# Reading a minibinder interface on cyclic pyranopterin monophosphate synthase

An isoleucine stands out from a helix of cyclic pyranopterin monophosphate synthase from Actinomycetes, a greasy spot with arginine and lysine side chains nearby. Our starting design, an 81-residue minibinder, lays two helices against this region.

Target sequence: MTDTPRPEGADHPSGFTHLDRSGAARMVDVSEKRVSARTATATGRVLLAPEAVAALRGGEVPKGDALAVARIAGIQGAKRTPDLVPLCHPIAVHGVDVDLTVVDEGVDISATVRTADRTGVEMEALTCVMTAALGLVDMVKAIDPEAEVTRVRVEEKTGGKKGDWRRGE

Starting binder: HHRYRRILRQKEMTMSRIQSMANEDIEDAEAEAEEEHRHGHHHHHEELQAKIEQLKRDLKSYLKVTEKHFEKKLKEALDDH

The two are predicted to dock like this:
Amino acid sequence: MTDTPRPEGADHPSGFTHLDRSGAARMVDVSEKRVSARTATATGRVLLAPEAVAALRGGEVPKGDALAVARIAGIQGAKRTPDLVPLCHPIAVHGVDVDLTVVDEGVDISATVRTADRTGVEMEALTCVMTAALGLVDMVKAIDPEAEVTRVRVEEKTGGKKGDWRRGE
Amino acid sequence: HHRYRRILRQKEMTMSRIQSMANEDIEDAEAEAEEEHRHGHHHHHEELQAKIEQLKRDLKSYLKVTEKHFEKKLKEALDDH
């Protein structure tokens, strides 16, 4: 049982008192933008014709597994946000969850990004949704050339110095 | 067949880049899961393990889609000569 971490080196990486990647169990007390556990969740939708929805549900997209490609595209977008959004600085993205849900009207996308850094990750979550949507559109465009990406927005953020935030609540 | 060889090089470079990305993504996810396990967050750890397996399946699918794309381009390059 390792309930007493050894931050001085040999047992654990050091910085090294940082055994809990959430940061929530460890209060960082006096930096202007303190390193802390931060998350952001963004959502979006891809509107699709019924035949594209049916193809996704049946695994019949000619180019291959559209949802897998879209999830990978989203993860890459989150990690490459500084390359795409000029005023974003690089941060270490520690986790990216991309959920794609096929519904009658198309696909709902939800992306949650996690970091332990001095700034929030809402731009990374937004980029994740945008690039996941782009990957999906590219995979289905032969079936539905009118696929539409819509309603891309931040839904919630956690871990900032002003506390948690949730859209409309 | 300059066009054919160019496409073949593009395929090789793209597949290599994807594999490097895949290794990095899997390593990041495994590191997160290990951190959660060490801190006793067992339900979250189980969720992360399931997501690692999904990530591996997704990367395999992505490579398959990419390979199919280049095989089509290579066939077209041979048919056009």
């Amino acid at each position: 049982m390792t309930d007493t971490p050894r931050p001085e080196g040999a047992d654990h990486p050091s910085g090294f008192t940082h055994l809990d990647r959430s940061g929530a169990a460890r209060m960082v007390d006096v930096s202007e933008k303190r390193v802390s556990a931060r998350t952001a969740t963004a959502t979006g939708r891809v509107l699709l014709a019924p035949e594209a929805v049916a193809a996704l549900r049946g695994g019949e997209v000619p180019k291959g597994d559209a949802l897998a490609v879209a999830r990978i595209a989203g993860i890459q977008g989150a990690k490459r946000t500084p390359d795409l959004v000029p005023l974003c600085h690089p941060i270490a993205v520690h986790g990216v969850d991309v959920d794609l849900t096929v519904v009658d009207e198309g696909v709902d996308i939800s992306a949650t990004v996690r970091t332990a850094d001095r700034t929030g990750v809402e731009m990374e979550a937004l980029t994740c949704v945008m690039t996941a949507a782009l990957g999906l559109v590219d995979m289905v465009k032969a079936i539905d050339p009118e696929a539409e990406v819509t309603r891309v927005r931040v839904e919630e953020k956690t871990g900032g110095k002003k506390g948690d935030w949730r859209r409309g609540e | 067949h300059h066009r054919y060889r160019r496409i073949l090089r593009q395929k090789e470079m793209t597949m290599s880049r994807i594999q490097s990305m895949a290794n990095e993504d899997i390593e990041d996810a495994e590191a997160e899961a290990e951190e959660e396990h060490r801190h006793g967050h067992h339900h979250h750890h189980e969720e992360l393990q399931a997501k690692i397996e999904q990530l591996k399946r997704d990367l395999k699918s992505y490579l398959k889609v990419t390979e199919k794309h280049f095989e089509k381009k290579l066939k077209e390059a041979l048919d056009d000569h």

The structures and binding outcomes here are computed, so treat them as informed guesses that no experiment has checked.

At the start, the binder's second helix covers that isoleucine, target I72, along with target A68 and V69. Its first helix offers acidic side chains to target K79 and R114. Each step makes one or more swaps in the running best, which is initially the starting design.

## Step 1: H to S at position 81

Does the binder attach better after H to S at position 81?

Prediction: No, about as before.

This is the binder's last residue, in a loop, and neither histidine nor serine makes steady contact with the target. The pose shifts without evident benefit, and the running best is unchanged.

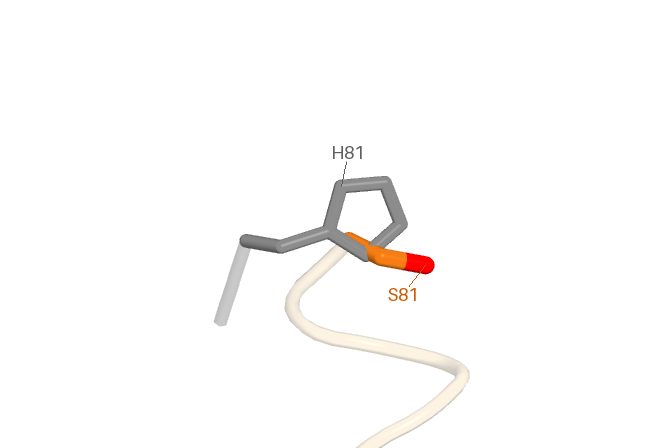
H to S at position 81 has no target residue near enough to draw; close-ups show old side chains in gray, new ones in orange and target residues in blue. Each close-up shows one of several predicted models, with close polar atoms joined by dashes; only those that persist from model to model count as bonds in the text.

## Step 2: Y to L at position 62

Does Y to L at position 62 leave binding better or worse than in the running best?

Prediction: Far worse.

Binder Y62, on the second helix, rests against target V69 and I72. Leucine reaches only I72. Nearby, binder L59 loses I72, and binder V65 loses target G64 and V69. The broad ring probably covers this nonpolar patch and seats its neighbours in a way the smaller leucine cannot. Tyrosine stays.

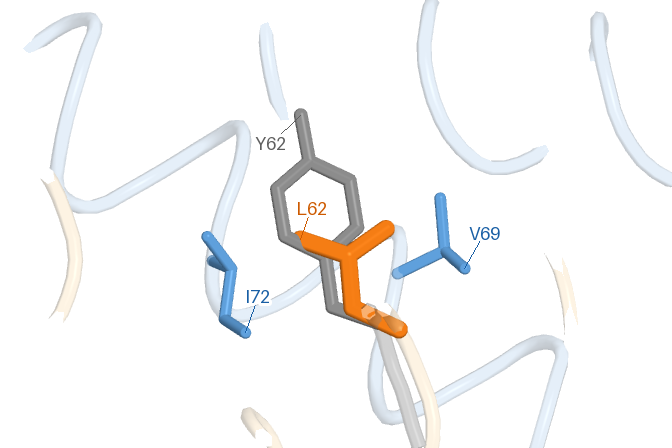
Y to L at position 62, beside target V69 and I72.

## Step 3: I to A at position 18, A to W at position 29

In which direction do I to A at position 18 and A to W at position 29 push binding?

Prediction: Upward.

Neither of these first-helix positions had a steady contact. Now W29 lies against target G95 and V96, while A18 grazes target I72 and Q76. Glycine leaves backbone exposed, which plausibly suits a flat ring.

The pose also shifts. Binder E24 replaces D28 in a salt bridge with target K79, binder M21 gains target K79 and R80, and binder D25 loses its hydrogen bond to target Q76. We cannot divide the credit between the swaps. Both enter the running best.

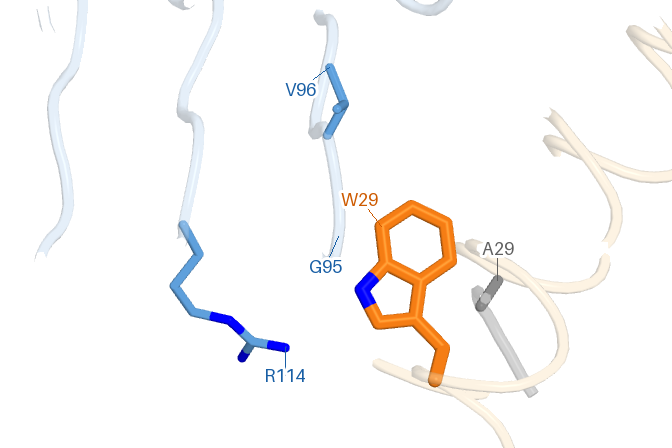
A to W at position 29, with target G95, V96 and R114.

## Step 4: D to K at position 25

Which better describes the variant with D to K at position 25, a stronger binder or a weaker one?

Prediction: A weaker one.

In the running best, binder D25 forms a salt bridge with target K79 and hydrogen bonds to the backbone of target G95 and V96. Lysine gives these up and leans on target I75. Placing a positive charge near K79 probably adds to the cost, and binder K51 also ends up near the like-charged target R114. The swap is dropped.

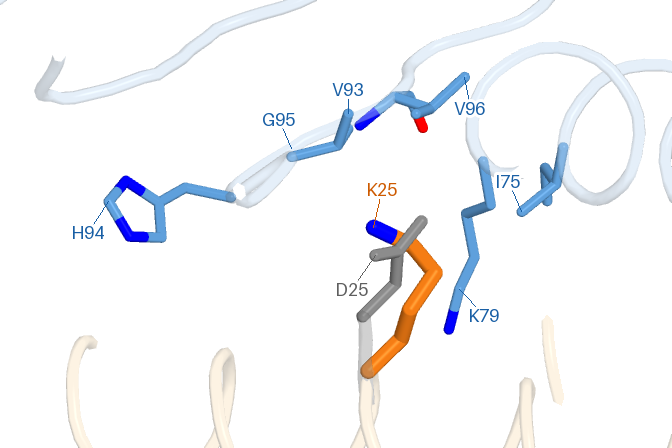
D to K at position 25, among target I75, K79, G95 and V96.

## Step 5: M to D at position 21

Is the variant with M to D at position 21 stronger or weaker than the running best?

Prediction: Stronger.

Binder M21 rested against target Q76, K79 and R80. Aspartate stays against K79 and forms a salt bridge with R80, which binder R17 now touches too. This positive corner seems to favor an opposite charge over a greasy side chain. D21 joins the running best.

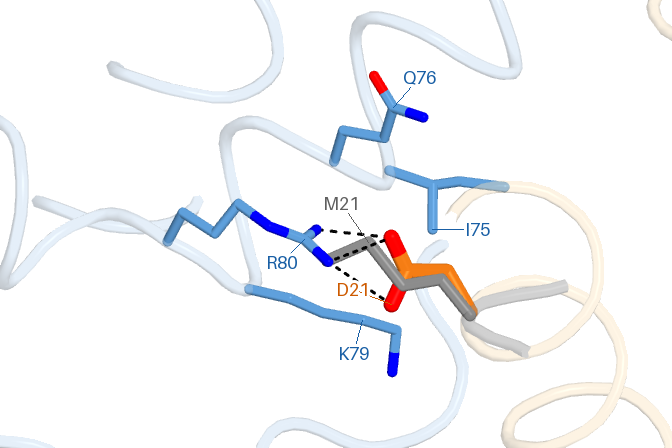
M to D at position 21, facing target Q76, K79 and R80.

## Step 6: E to Q at position 24, S to Y at position 61

Which binds more strongly, the running best or the variant with E to Q at position 24 and S to Y at position 61?

Prediction: The running best.

Glutamine reduces binder E24's salt bridge with target K79 to a hydrogen bond. On the second helix, S61 had a hydrogen bond to target D65, whereas tyrosine simply lies against D65 and A68. Either lost polar interaction could be responsible. Neither swap is kept.

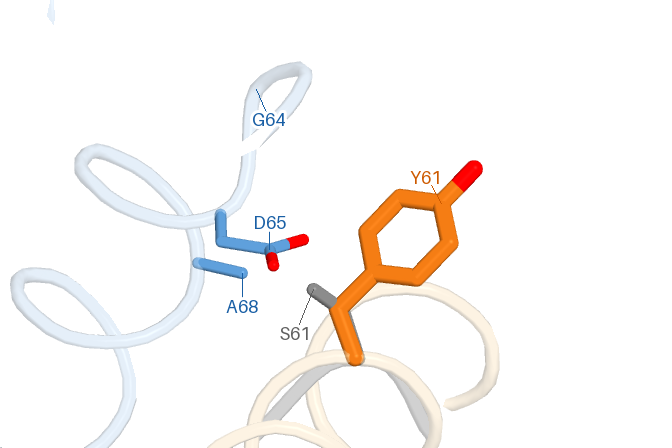
S to Y at position 61, near target G64, D65 and A68.

## Step 7: A to F at position 18

Does A to F at position 18 make the binder attach better?

Prediction: No, it attaches less well.

Binder A18 only brushes target I72 and Q76, while phenylalanine presses on I72, A73 and Q76. Yet farther along the interface, binder K51 loses its packing against target D97. The bulky ring may disturb how the helices sit, though the contacts do not settle this. Alanine remains.

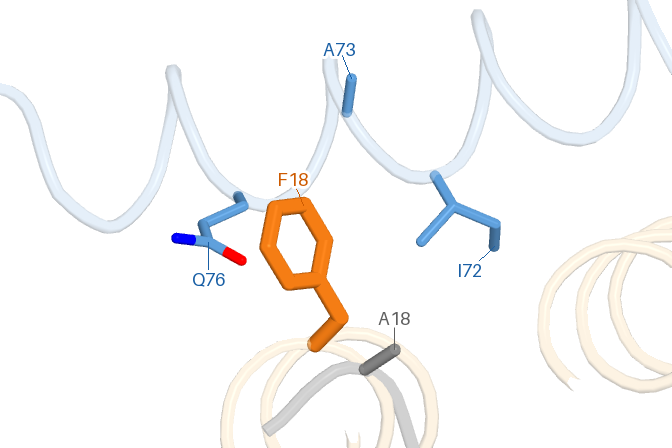
A to F at position 18, against target I72, A73 and Q76.

## Step 8: W to Y at position 29, E to D at position 32

Do W to Y at position 29 and E to D at position 32 leave binding better or worse?

Prediction: Worse.

Tyrosine trades binder W29's packing on target G95 and V96 for hydrogen bonds to target D97 and the V96 backbone. The shorter D32 hydrogen bonds to target H94 in place of E32's salt bridge with target R114. Exposed hydrogen bonds compete with water, so they may not repay what is lost. The pair is set aside, with neither swap singled out.

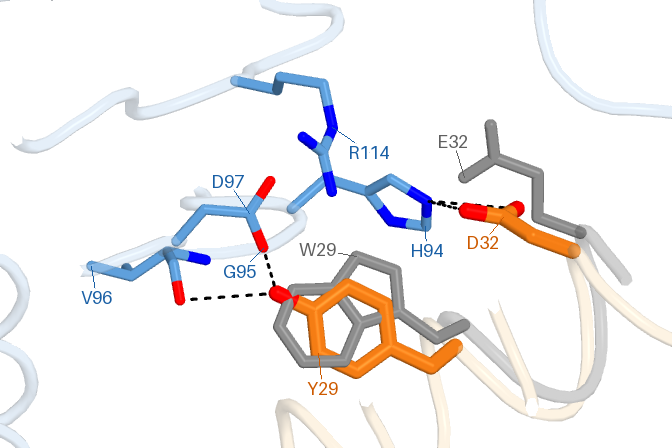
W to Y at position 29 and E to D at position 32, with target H94, G95, V96, D97 and R114.

## Step 9: D to Y at position 28, L to E at position 59

Which way do D to Y at position 28 and L to E at position 59 move binding?

Prediction: Upward.

Binder D28 touched and hydrogen bonded to target H94; tyrosine spreads across H94 and G95. Binder position 59 only skims target I72, whether leucine or glutamate. Binder W29 moves from target V96 to R114, binder D58 gains packing on I72, and binder E32 loses its salt bridge with R114.

Wider aromatic cover of the target loop is a plausible explanation, but Y28 is not tested alone. Both swaps pass into the running best.

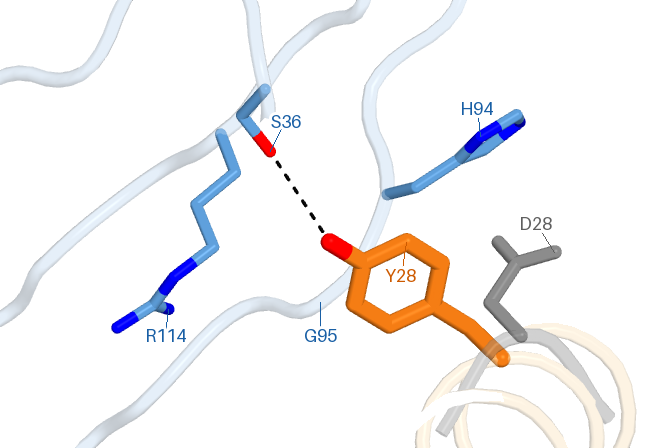
D to Y at position 28, with target H94, G95 and R114.

## Step 10: R to M at position 17

Does R to M at position 17 give a stronger binder or a weaker one?

Prediction: Neither; it binds equivalently.

Both side chains make only glancing contact with target Q76 and R80. Charge seems to matter little at this edge of the first helix, and R17 stays.

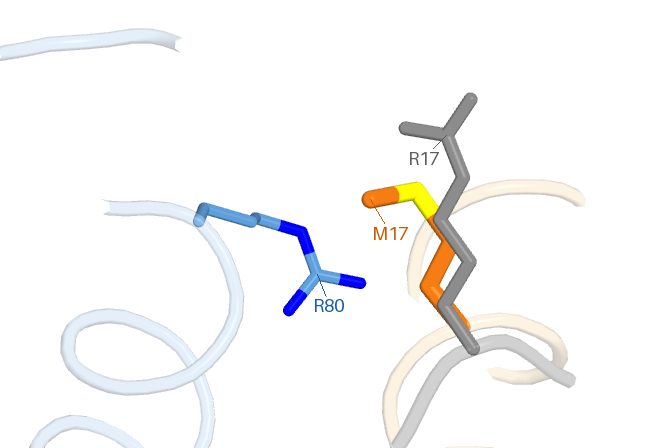
R to M at position 17, near target R80.

## Step 11: K to H at position 51, D to S at position 58

With K to H at position 51 and D to S at position 58, is the variant stronger or weaker?

Prediction: Much weaker.

Binder K51 had a salt bridge with target D97. Binder D58 had one with target R71 and also nestled against target A68 and I72. The variant yields no reliable pose, so its contacts cannot be read. Stripping these charges from the second helix probably removes important anchoring, though their separate worth is unknown. Both original residues stay.

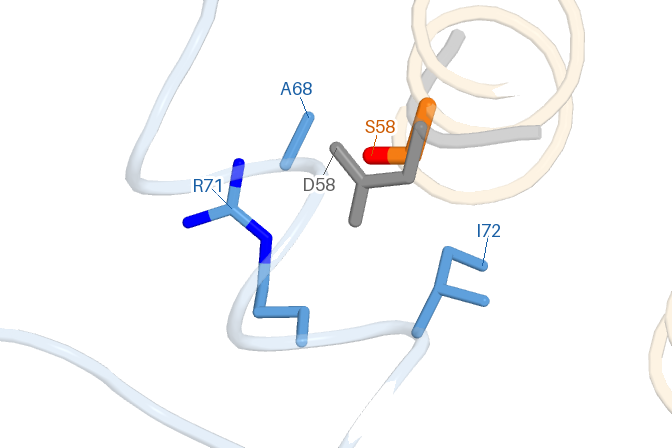
D to S at position 58, with the variant laid onto the earlier pose beside target A68, R71 and I72.

## Step 12: E to K at position 24, Q to A at position 54

Rank E to K at position 24 with Q to A at position 54 against the running best: which binds more strongly?

Prediction: The running best.

Binder E24's salt bridge with target K79 gives way to a lysine that hardly meets it. Alanine loses binder Q54's faint contact with target R71. The charge reversal is the likelier cause and agrees with step 6, although position 24 never changes alone. The pair is dropped.

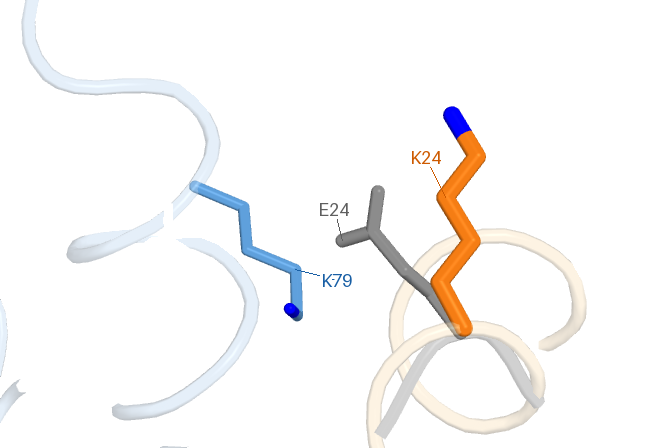
E to K at position 24, with the old binder laid onto the new pose near target K79.

## Step 13: D to E at position 21, S to G at position 61

After D to E at position 21 and S to G at position 61, does the binder attach better?

Prediction: No, it attaches less well.

Binder E21 keeps the salt bridge with target R80 but lacks D21's contact with target Q76. Binder S61 sat against target D65, while glycine only grazes D65 and A68. New contacts appear, including a hydrogen bond from binder Y62 to Q76. Glycine's tendency to loosen helices could outweigh them, but so could a poorer fit of glutamate. Neither is kept.

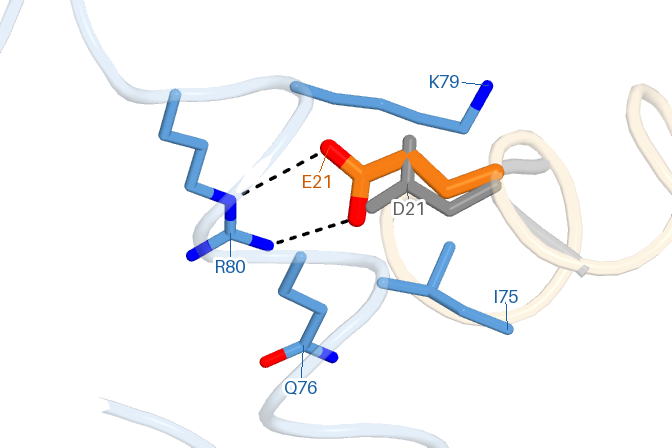
D to E at position 21, facing target Q76, K79 and R80.

## Step 14: L to E at position 55, V to E at position 65

Is binding better or worse with L to E at position 55 and V to E at position 65?

Prediction: Far worse.

Binder L55 lightly touched target I72 and I75, and binder V65 fitted against target G64, V69 and M139. With the glutamates, no trustworthy pose emerges. Burying charge against nonpolar groups is costly, which likely explains the result, though either swap could dominate. The running best stands.

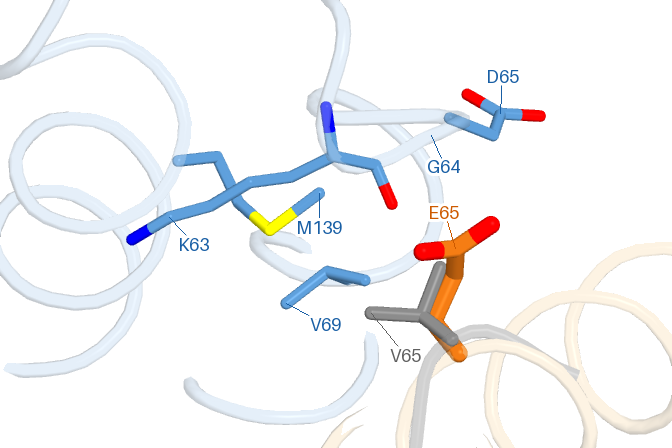
V to E at position 65, with the variant laid onto the earlier pose near target G64, D65, V69 and M139.

## Step 15: D to L at position 25, Y to L at position 28

In which direction do D to L at position 25 and Y to L at position 28 push binding?

Prediction: Nowhere; it stays about level.

Binder L25 rests on target I75, giving up aspartate's salt bridge and backbone hydrogen bonds. Binder L28 keeps target H94 but loses G95. The pose shifts, with binder W29 returning to target V96 and binder E32 to R114.

These gains may offset the losses. D25 thus looks replaceable in this setting, which suggests that lysine's charge was part of the trouble in step 4. The running best is unchanged.

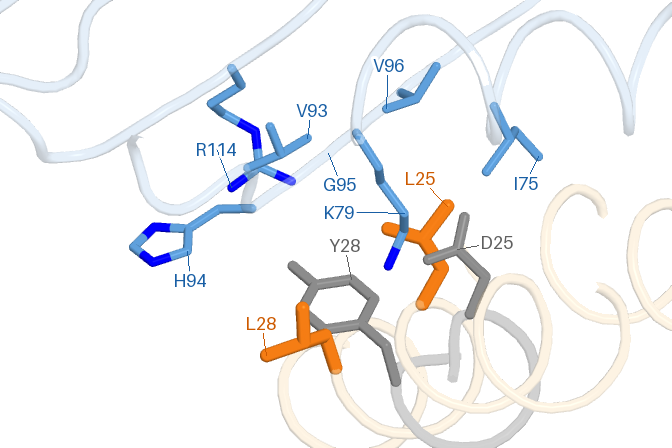
D to L at position 25 and Y to L at position 28, among target I75, K79, H94, G95, V96 and R114.

## What this target wants

The overall best is the design from step 9, carrying A18, D21, Y28, W29 and E59. It is predicted to bind far better than the start, with a confidently modelled interface.

Final binder: HHRYRRILRQKEMTMSRAQSDANEDIEYWEAEAEEEHRHGHHHHHEELQAKIEQLKRDEKSYLKVTEKHFEKKLKEALDDH

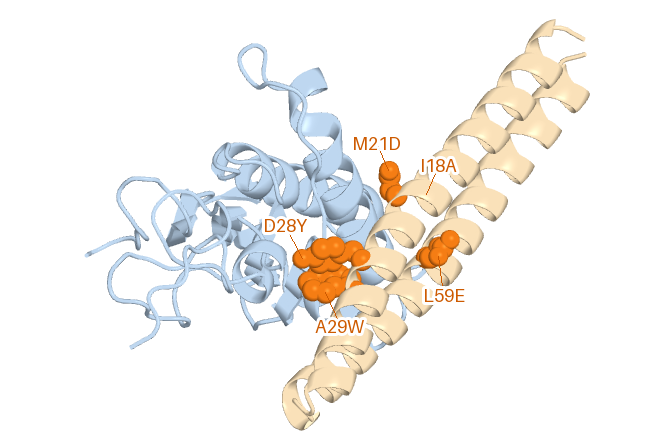
The final complex, with the target in pale blue, the binder in pale orange and side chains that differ from the start as orange spheres.

On the binder's second helix, the predictions favor a broad aromatic ring at position 62 over target V69 and I72, and nonpolar residues at 55 and 65. They favor K51 and D58 opposite target D97 and R71, and serine at 61 beside target D65. Apart from Y62, these preferences rest on paired swaps.

On the first helix, they favor acids at positions 21 and 24 facing target R80 and K79, most clearly D21. Aromatic rings at 28 and 29 suit the target stretch from H94 to D97, although leucines at 25 and 28 together do about as well as D25 and Y28. Binder positions 17 and 81 appear tolerant.

The predictions argue against positive charges facing target K79, phenylalanine at binder position 18, leucine at 62, removing the second helix's salt bridges together, and placing acids against the target's nonpolar patch.